The target is a bacterial CsbD-like domain-containing protein.

Target sequence: MNWDRIEGNWKQFTGEAQAQWGKLTNDDLDVVAGNREKLVGKIQERYGKERDEAERDVDTWMSRMN

Starting minibinder sequence: SSEEKLARLKELVKEARKYSEKVDELYEKGLITEEEDEEVYNALVEFMKNNIKAQFSYKVPLAKVERLLEKAKKIVEKLIKKAEAQ

In silico complex, binder last:
Amino acid sequence: MNWDRIEGNWKQFTGEAQAQWGKLTNDDLDVVAGNREKLVGKIQERYGKERDEAERDVDTWMSRMN
Amino acid sequence: SSEEKLARLKELVKEARKYSEKVDELYEKGLITEEEDEEVYNALVEFMKNNIKAQFSYKVPLAKVERLLEKAKKIVEKLIKKAEAQ
Repeated sequence: MNWDRIEGNWKQFTGEAQAQWGKLTNDDLDVVAGNREKLVGKIQERYGKERDEAERDVDTWMSRMN
Repeated sequence: SSEEKLARLKELVKEARKYSEKVDELYEKGLITEEEDEEVYNALVEFMKNNIKAQFSYKVPLAKVERLLEKAKKIVEKLIKKAEAQ
């Protein structure tokens, strides 16, 4: 087994996030670093959404992920 | 708090890596089979997927992620005992 393959779940996450929110850059996702509050903040910034709407969007997306 | 949950989730990843490294050592020495290595790999992948989801979702509790790591650790501990008996 290879830890890089296991850690690749983060790369899979970032690819899925970019598919869901095409305005998020790779640099945005590096800043997020698995932090929900930062992800919500980047969605607000790039899409001009209110915080509660962005939070609901994240919750909806997370419910679709396996 | 959510900051405490996040910090704990990241510590669990560090712990999981240490177990992965131990299994790699056993595999490289020929002390476990490819099937045994894959069993640990699958358990750690399930742990990691849920760890990531827990970082972003209130619906995935820390306790679930902790139990998934403990499951993987128990598999590894059995493999260590097997290897020591050889």

All structures and effects described here are predicted by a model, and none has been tested in an experiment.

The first mutant carries Ala16Tyr in helix 1 of the binder. Ala16 has no assignable contacts, because the starting design cannot be placed reliably on the target. The predicted effect is probably a loss in affinity, and the starting design is retained. The mutant's placement is also uncertain, so no contacts explain why the larger aromatic side chain fares worse.

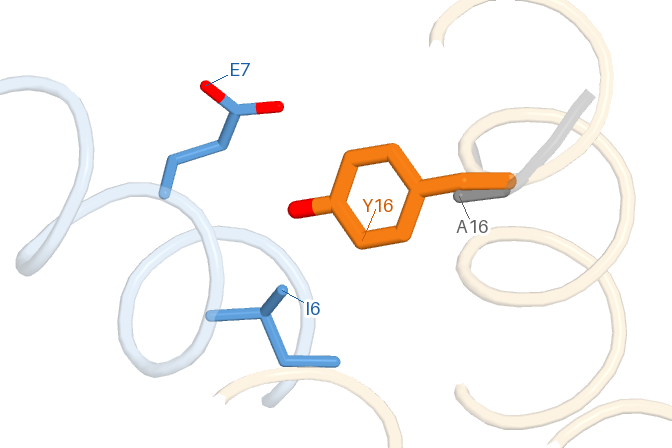
Ala16Tyr near target Ile6 and Glu7, with the earlier binder superimposed on the mutant pose (old side chain gray, new side chain orange, target residues blue). Only one of the repeated predictions is pictured each time, with dashes for its possible hydrogen bonds; some don't hold up in repeat predictions, and the text doesn't count them.

Phe47Trp enlarges an aromatic residue in helix 2, whose partners in the starting design are likewise unknown. With this mutation, the binder is predicted to bind more tightly, and it becomes the best design so far. The complex now has a defined arrangement, in which Trp47 rests against target Trp3. The broader indole ring may supply enough nonpolar surface to settle the binder in one orientation.

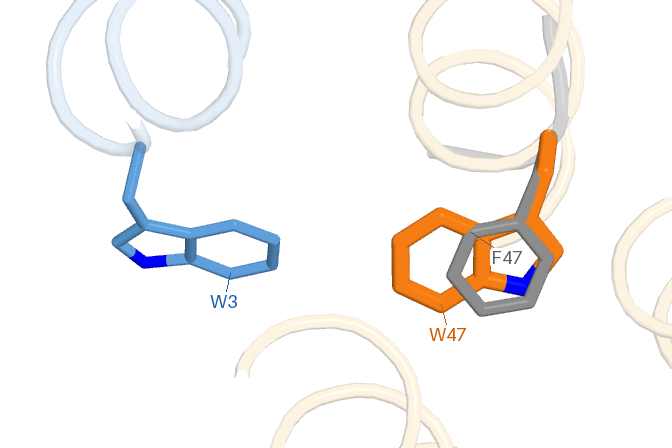
Phe47Trp shown with target Trp3.

Gln55His, made on the Trp47 background, replaces a helix 2 glutamine that lies against target Gly34. The modelled association is strongly favored over that of the best design so far, and the mutation is kept. His55 touches both Gly34 and Trp10 of the target, suggesting that a flat, rigid ring fills this space better than a flexible amide. Elsewhere, binder Asp24 and Lys53 gain hydrogen bonds to the target backbone at Met1 and Met62, respectively. Binder Leu6 leaves target Asn35, and binder Lys10 loses its hydrogen bond to the backbone of target Ala33.

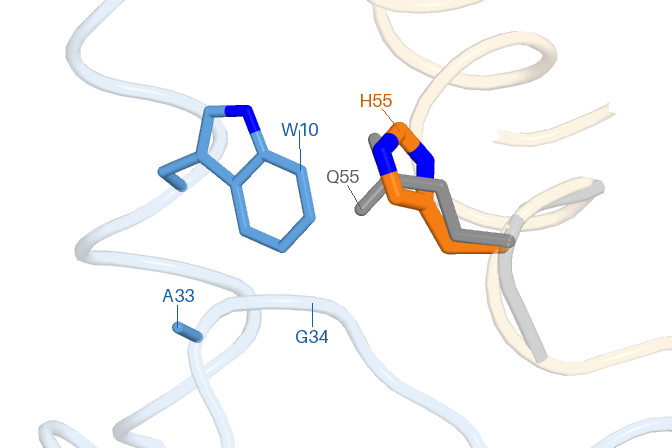
Gln55His with target Trp10, Ala33 and Gly34.

Arg17Phe alters a helix 1 residue that contacts target Trp3. The prediction points to a large loss in affinity, so Arg17 stays. The mutant no longer adopts a reliable position on the target. Although phenylalanine can stack with tryptophan, this site may need the flexible stem and charged, water-compatible tip of arginine.

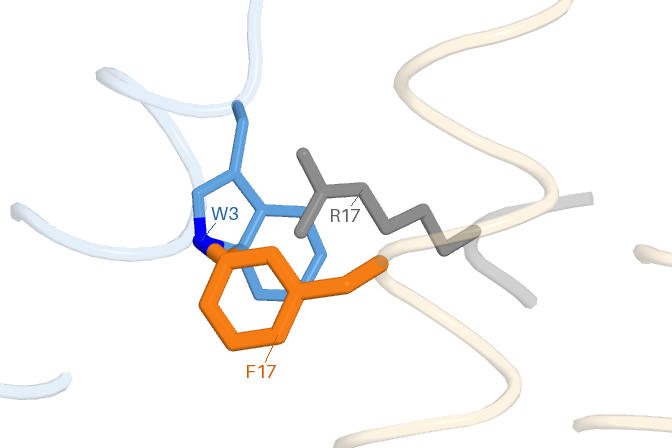
Arg17Phe shown with target Trp3.

Val13Glu puts a charge in helix 1, where the valine also touches target Trp3. In the model, this binder holds the target more tightly, and Glu13 is carried forward with Trp47 and His55. The glutamate forms a hydrogen bond to target Trp10, and pairing a carboxylate with the indole NH plausibly accounts for the gain. Binder Leu6 regains target Asn35, and binder Met48 reaches target Trp10. In exchange, binder Ser20 loses target Trp3, and binder Lys53 loses its bond to the backbone of target Met62.

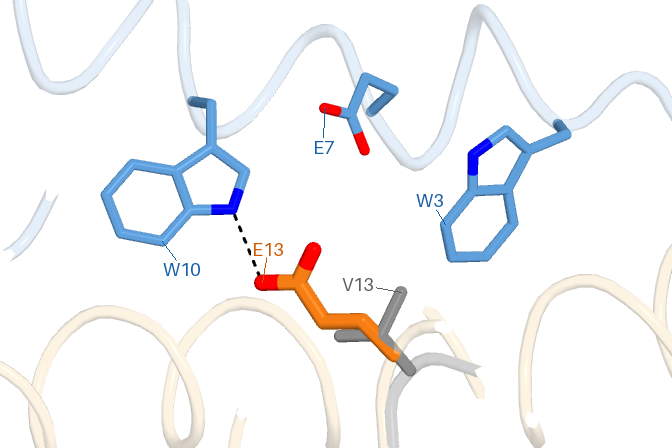
Val13Glu with target Trp3, Glu7 and Trp10.

Val40Ala shortens a helix 2 side chain that sits against target Met1. The computed association is on par with that of the best design so far, which keeps Val40. Alanine only grazes Met1. Several other binder residues surround this methionine, which may explain why the reduced contact is tolerated.

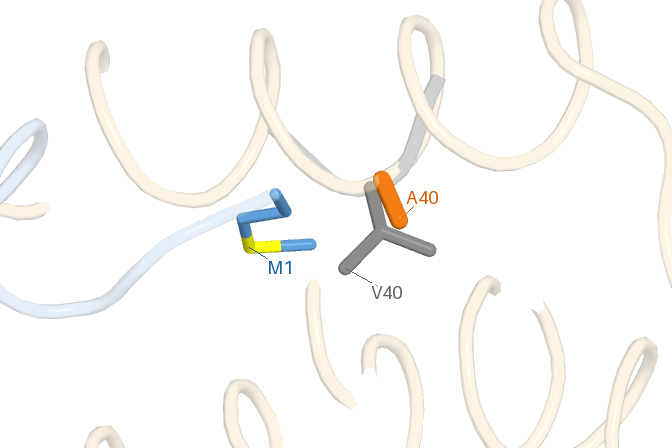
Val40Ala shown with target Met1.

Ile52Met exchanges a branched side chain for a linear one in helix 2, where Ile52 meets target Asn9, Trp10 and Phe13. The likely result, as modelled, is a large drop in affinity, and the mutation is discarded. Met52 touches the same three residues, but its surroundings change. Binder Glu13 loses its hydrogen bond to target Trp10, and binder Leu44 and Met48 lose target Ile6 and Asn9, respectively. New contacts from binder Asp24, His55 and Phe56 to target Asn2, Gly34 and Trp61 apparently do not compensate. The shape of isoleucine may be what keeps its neighbors aligned.

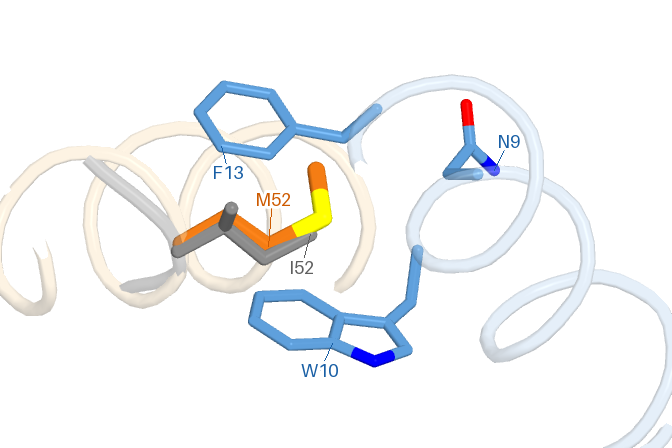
Ile52Met with target Asn9, Trp10 and Phe13.

Lys53Phe replaces a helix 2 lysine that lies along target Met62 and Met65 and hydrogen bonds to the Met65 backbone. The resulting binder is expected to bind far less tightly, and Lys53 is retained. No dependable arrangement of the complex emerges. A phenyl ring could suit the methionines, but it cannot donate the hydrogen bond and may be too wide for the site.

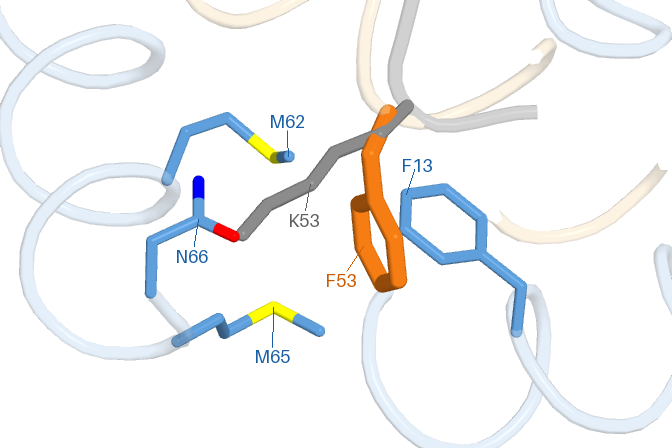
Lys53Phe with target Phe13, Met62, Met65 and Asn66.

Met48Ile changes a helix 2 residue that spans target Trp3, Ile6, Asn9 and Trp10. Predicted association is about level with that of the best design so far, so Met48 remains. Isoleucine keeps Ile6 and Asn9 but reaches neither tryptophan, while binder His55 gains a hydrogen bond to the backbone of target Gly34. Either these changes offset each other, or the tryptophan contacts made from this position add little.

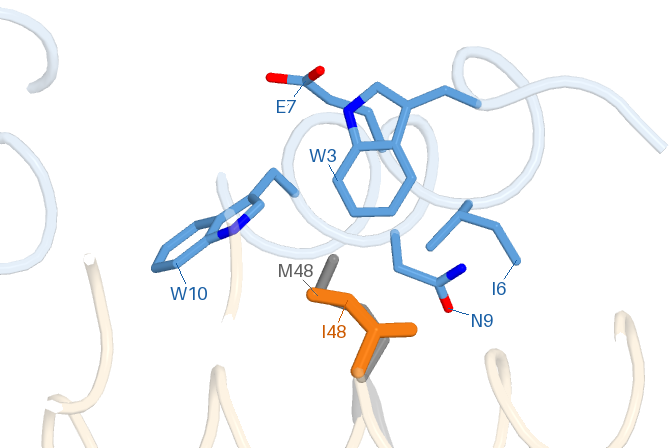
Met48Ile with target Trp3, Ile6, Glu7, Asn9 and Trp10.

Tyr41Leu removes a helix 2 ring that contacts target Met1, Arg5 and Ile6. The model suggests no real difference in affinity, and the mutation is not adopted. Leucine keeps all three partners, so an aliphatic side chain seems sufficient here. Binder Ser20 recovers target Trp3 and binder Lys53 its bond to the backbone of target Met62, whereas binder Leu44 loses target Met1.

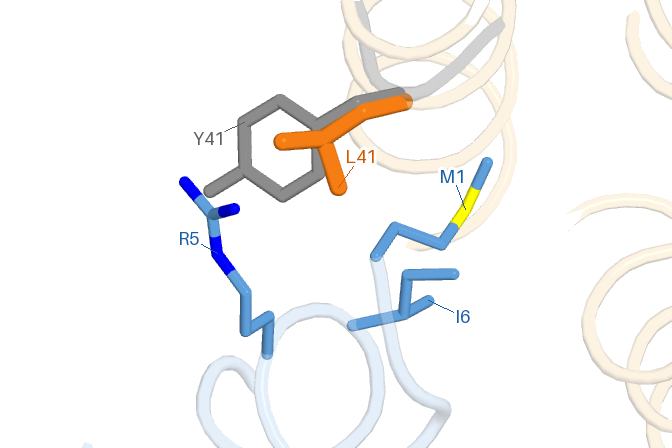
Tyr41Leu with target Met1, Arg5 and Ile6.

Asn51Asp converts an amide to a carboxylate at a helix 2 position that only brushes target Trp10. With this change, binding is predicted to be much weaker, and Asn51 is kept. Asp51 makes the same marginal contact, but binder Glu13 loses its hydrogen bond to Trp10, while binder Ser2 gains one to target Glu37. A second negative charge near the indole may repel Glu13 or be costly to shield from water.

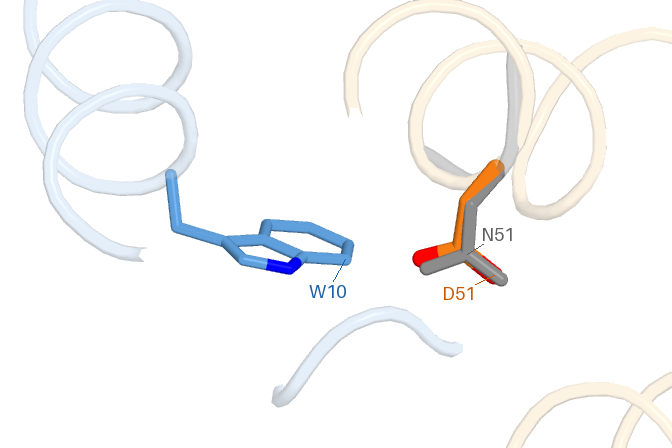
Asn51Asp shown with target Trp10.

Phe56Asn places a small polar residue late in helix 2. Phe56 nestles among target Trp10, Phe13, Val32, Gly34, Asn35, Arg36, Leu39 and Met62, and its backbone hydrogen bonds to Arg36. The mutant's computed association is strongly disfavored relative to the best design so far, which is unchanged. Its position on the target becomes uncertain, probably because asparagine is too small and polar to fill this largely hydrophobic pocket.

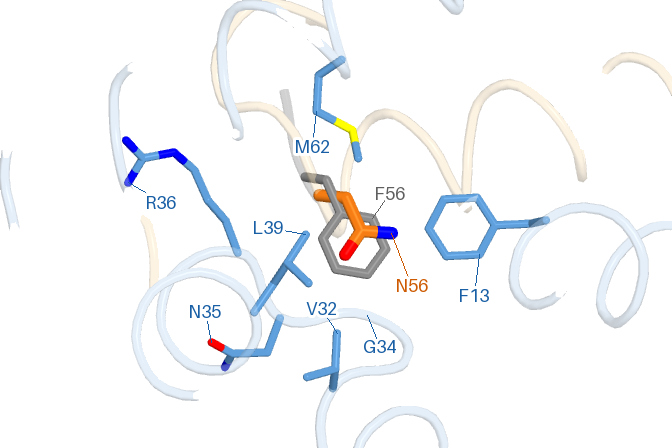
Phe56Asn with target Phe13, Val32, Gly34, Asn35, Arg36, Leu39 and Met62.

Ile52Leu moves the branch point of the helix 2 side chain that meets target Asn9, Trp10 and Phe13. The prediction is for a steep loss in affinity, and Ile52 stays. Leucine keeps the two aromatic partners but loses Asn9. Binder Glu13 and Phe56 lose their respective hydrogen bond and packing with target Trp10, and binder Lys53 leaves target Met62, although binder His55 gains a bond to the backbone of target Gly34. Because leucine and isoleucine are isomers, shape is a likelier cause than size.

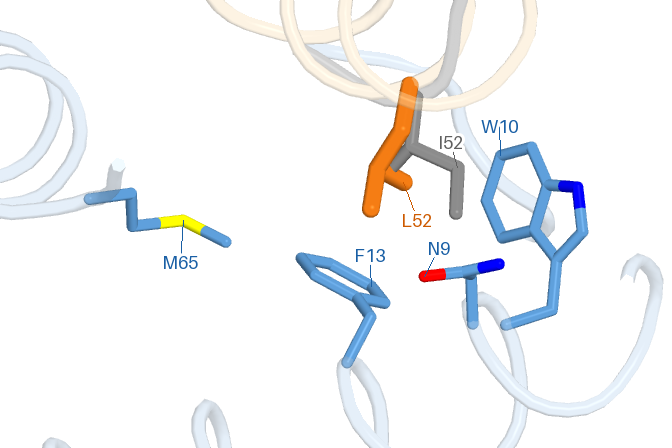
Ile52Leu with target Asn9, Trp10, Phe13 and Met65.

Tyr41Phe deletes the hydroxyl from the helix 2 ring that lies against target Met1, Arg5 and Ile6. The modelled binder appears to bind just as tightly, and Tyr41 is left in place. The contacts are unchanged. Together with Tyr41Leu, this suggests that the position supplies nonpolar surface and needs neither the hydroxyl nor the ring.

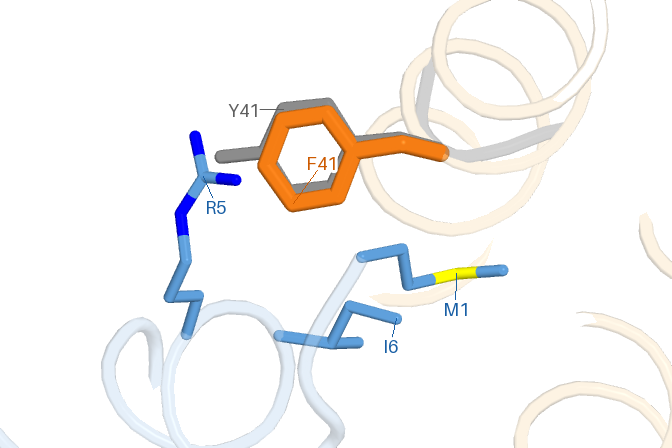
Tyr41Phe with target Met1, Arg5 and Ile6.

Ile52Phe introduces a ring where the helix 2 isoleucine touches target Asn9, Trp10 and Phe13. Association is predicted to be far less favorable than for the best design so far, and the mutation is set aside. Phe52 keeps Trp10 and Phe13, loses Asn9 and extends to target Trp61 and Met65. Binder Phe56 also reaches Trp61, and binder His55 bonds to the backbone of target Gly34, but the hydrogen bond from binder Glu13 to target Trp10 is again lost. All three replacements lack the β-branch of isoleucine, which may maintain the geometry around Trp10.

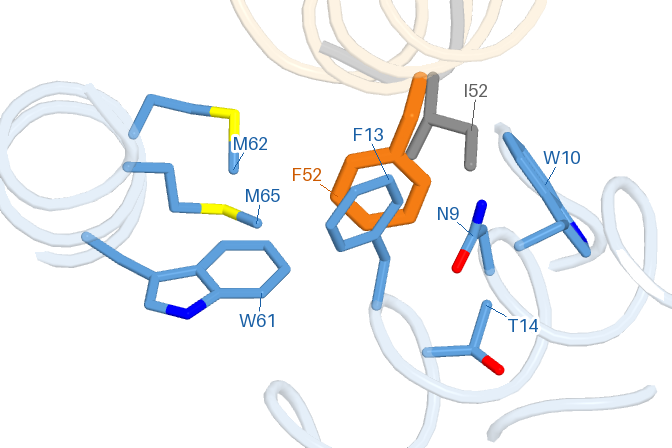
Ile52Phe with target Asn9, Trp10, Phe13, Thr14, Trp61, Met62 and Met65.

Lys49Leu removes a charge from a helix 2 position in only light contact with target Asn9. The computed outcome is probably a large loss in affinity, and Lys49 is retained. The mutant cannot be placed on the target with any certainty. The sparse contacts of the lysine do not explain so large an effect.

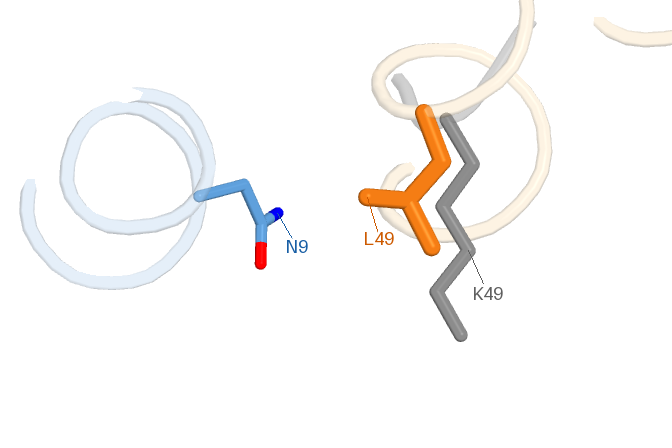
Lys49Leu shown with target Asn9.

The best design overall is Val13Glu/Phe47Trp/Gln55His. It is predicted to bind far better than the starting design, through a confidently modelled interface.

Final sequence: SSEEKLARLKELEKEARKYSEKVDELYEKGLITEEEDEEVYNALVEWMKNNIKAHFSYKVPLAKVERLLEKAKKIVEKLIKKAEAQ

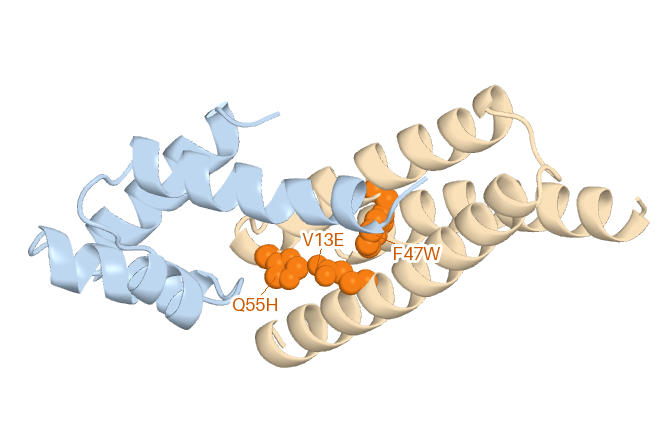
The final complex, with the target in pale blue, the binder in pale orange and the Val13Glu/Phe47Trp/Gln55His side chains as orange spheres.

The predictions favor a binder that fits closely around target Trp10 and Phe13. On the binder, this means a large hydrophobic side chain such as phenylalanine at position 56, isoleucine at 52, histidine at 55 and a hydrogen bond acceptor such as glutamate at 13. Binder Trp47 and Arg17 cover target Trp3, while binder Lys53 combines packing with a backbone hydrogen bond near the target's C terminus. Positions facing the target's N-terminal segment are more permissive, with alanine tolerated at 40, leucine or phenylalanine at 41 and isoleucine at 48.

The predictions disfavor reshaping binder Ile52, even conservatively, placing a small polar residue at 56 or adding a negative charge at 51. They also argue against tyrosine at 16 and against hydrophobic replacements for binder Arg17, Lys49 and Lys53, despite the many aromatic and methionine side chains on this face of the target.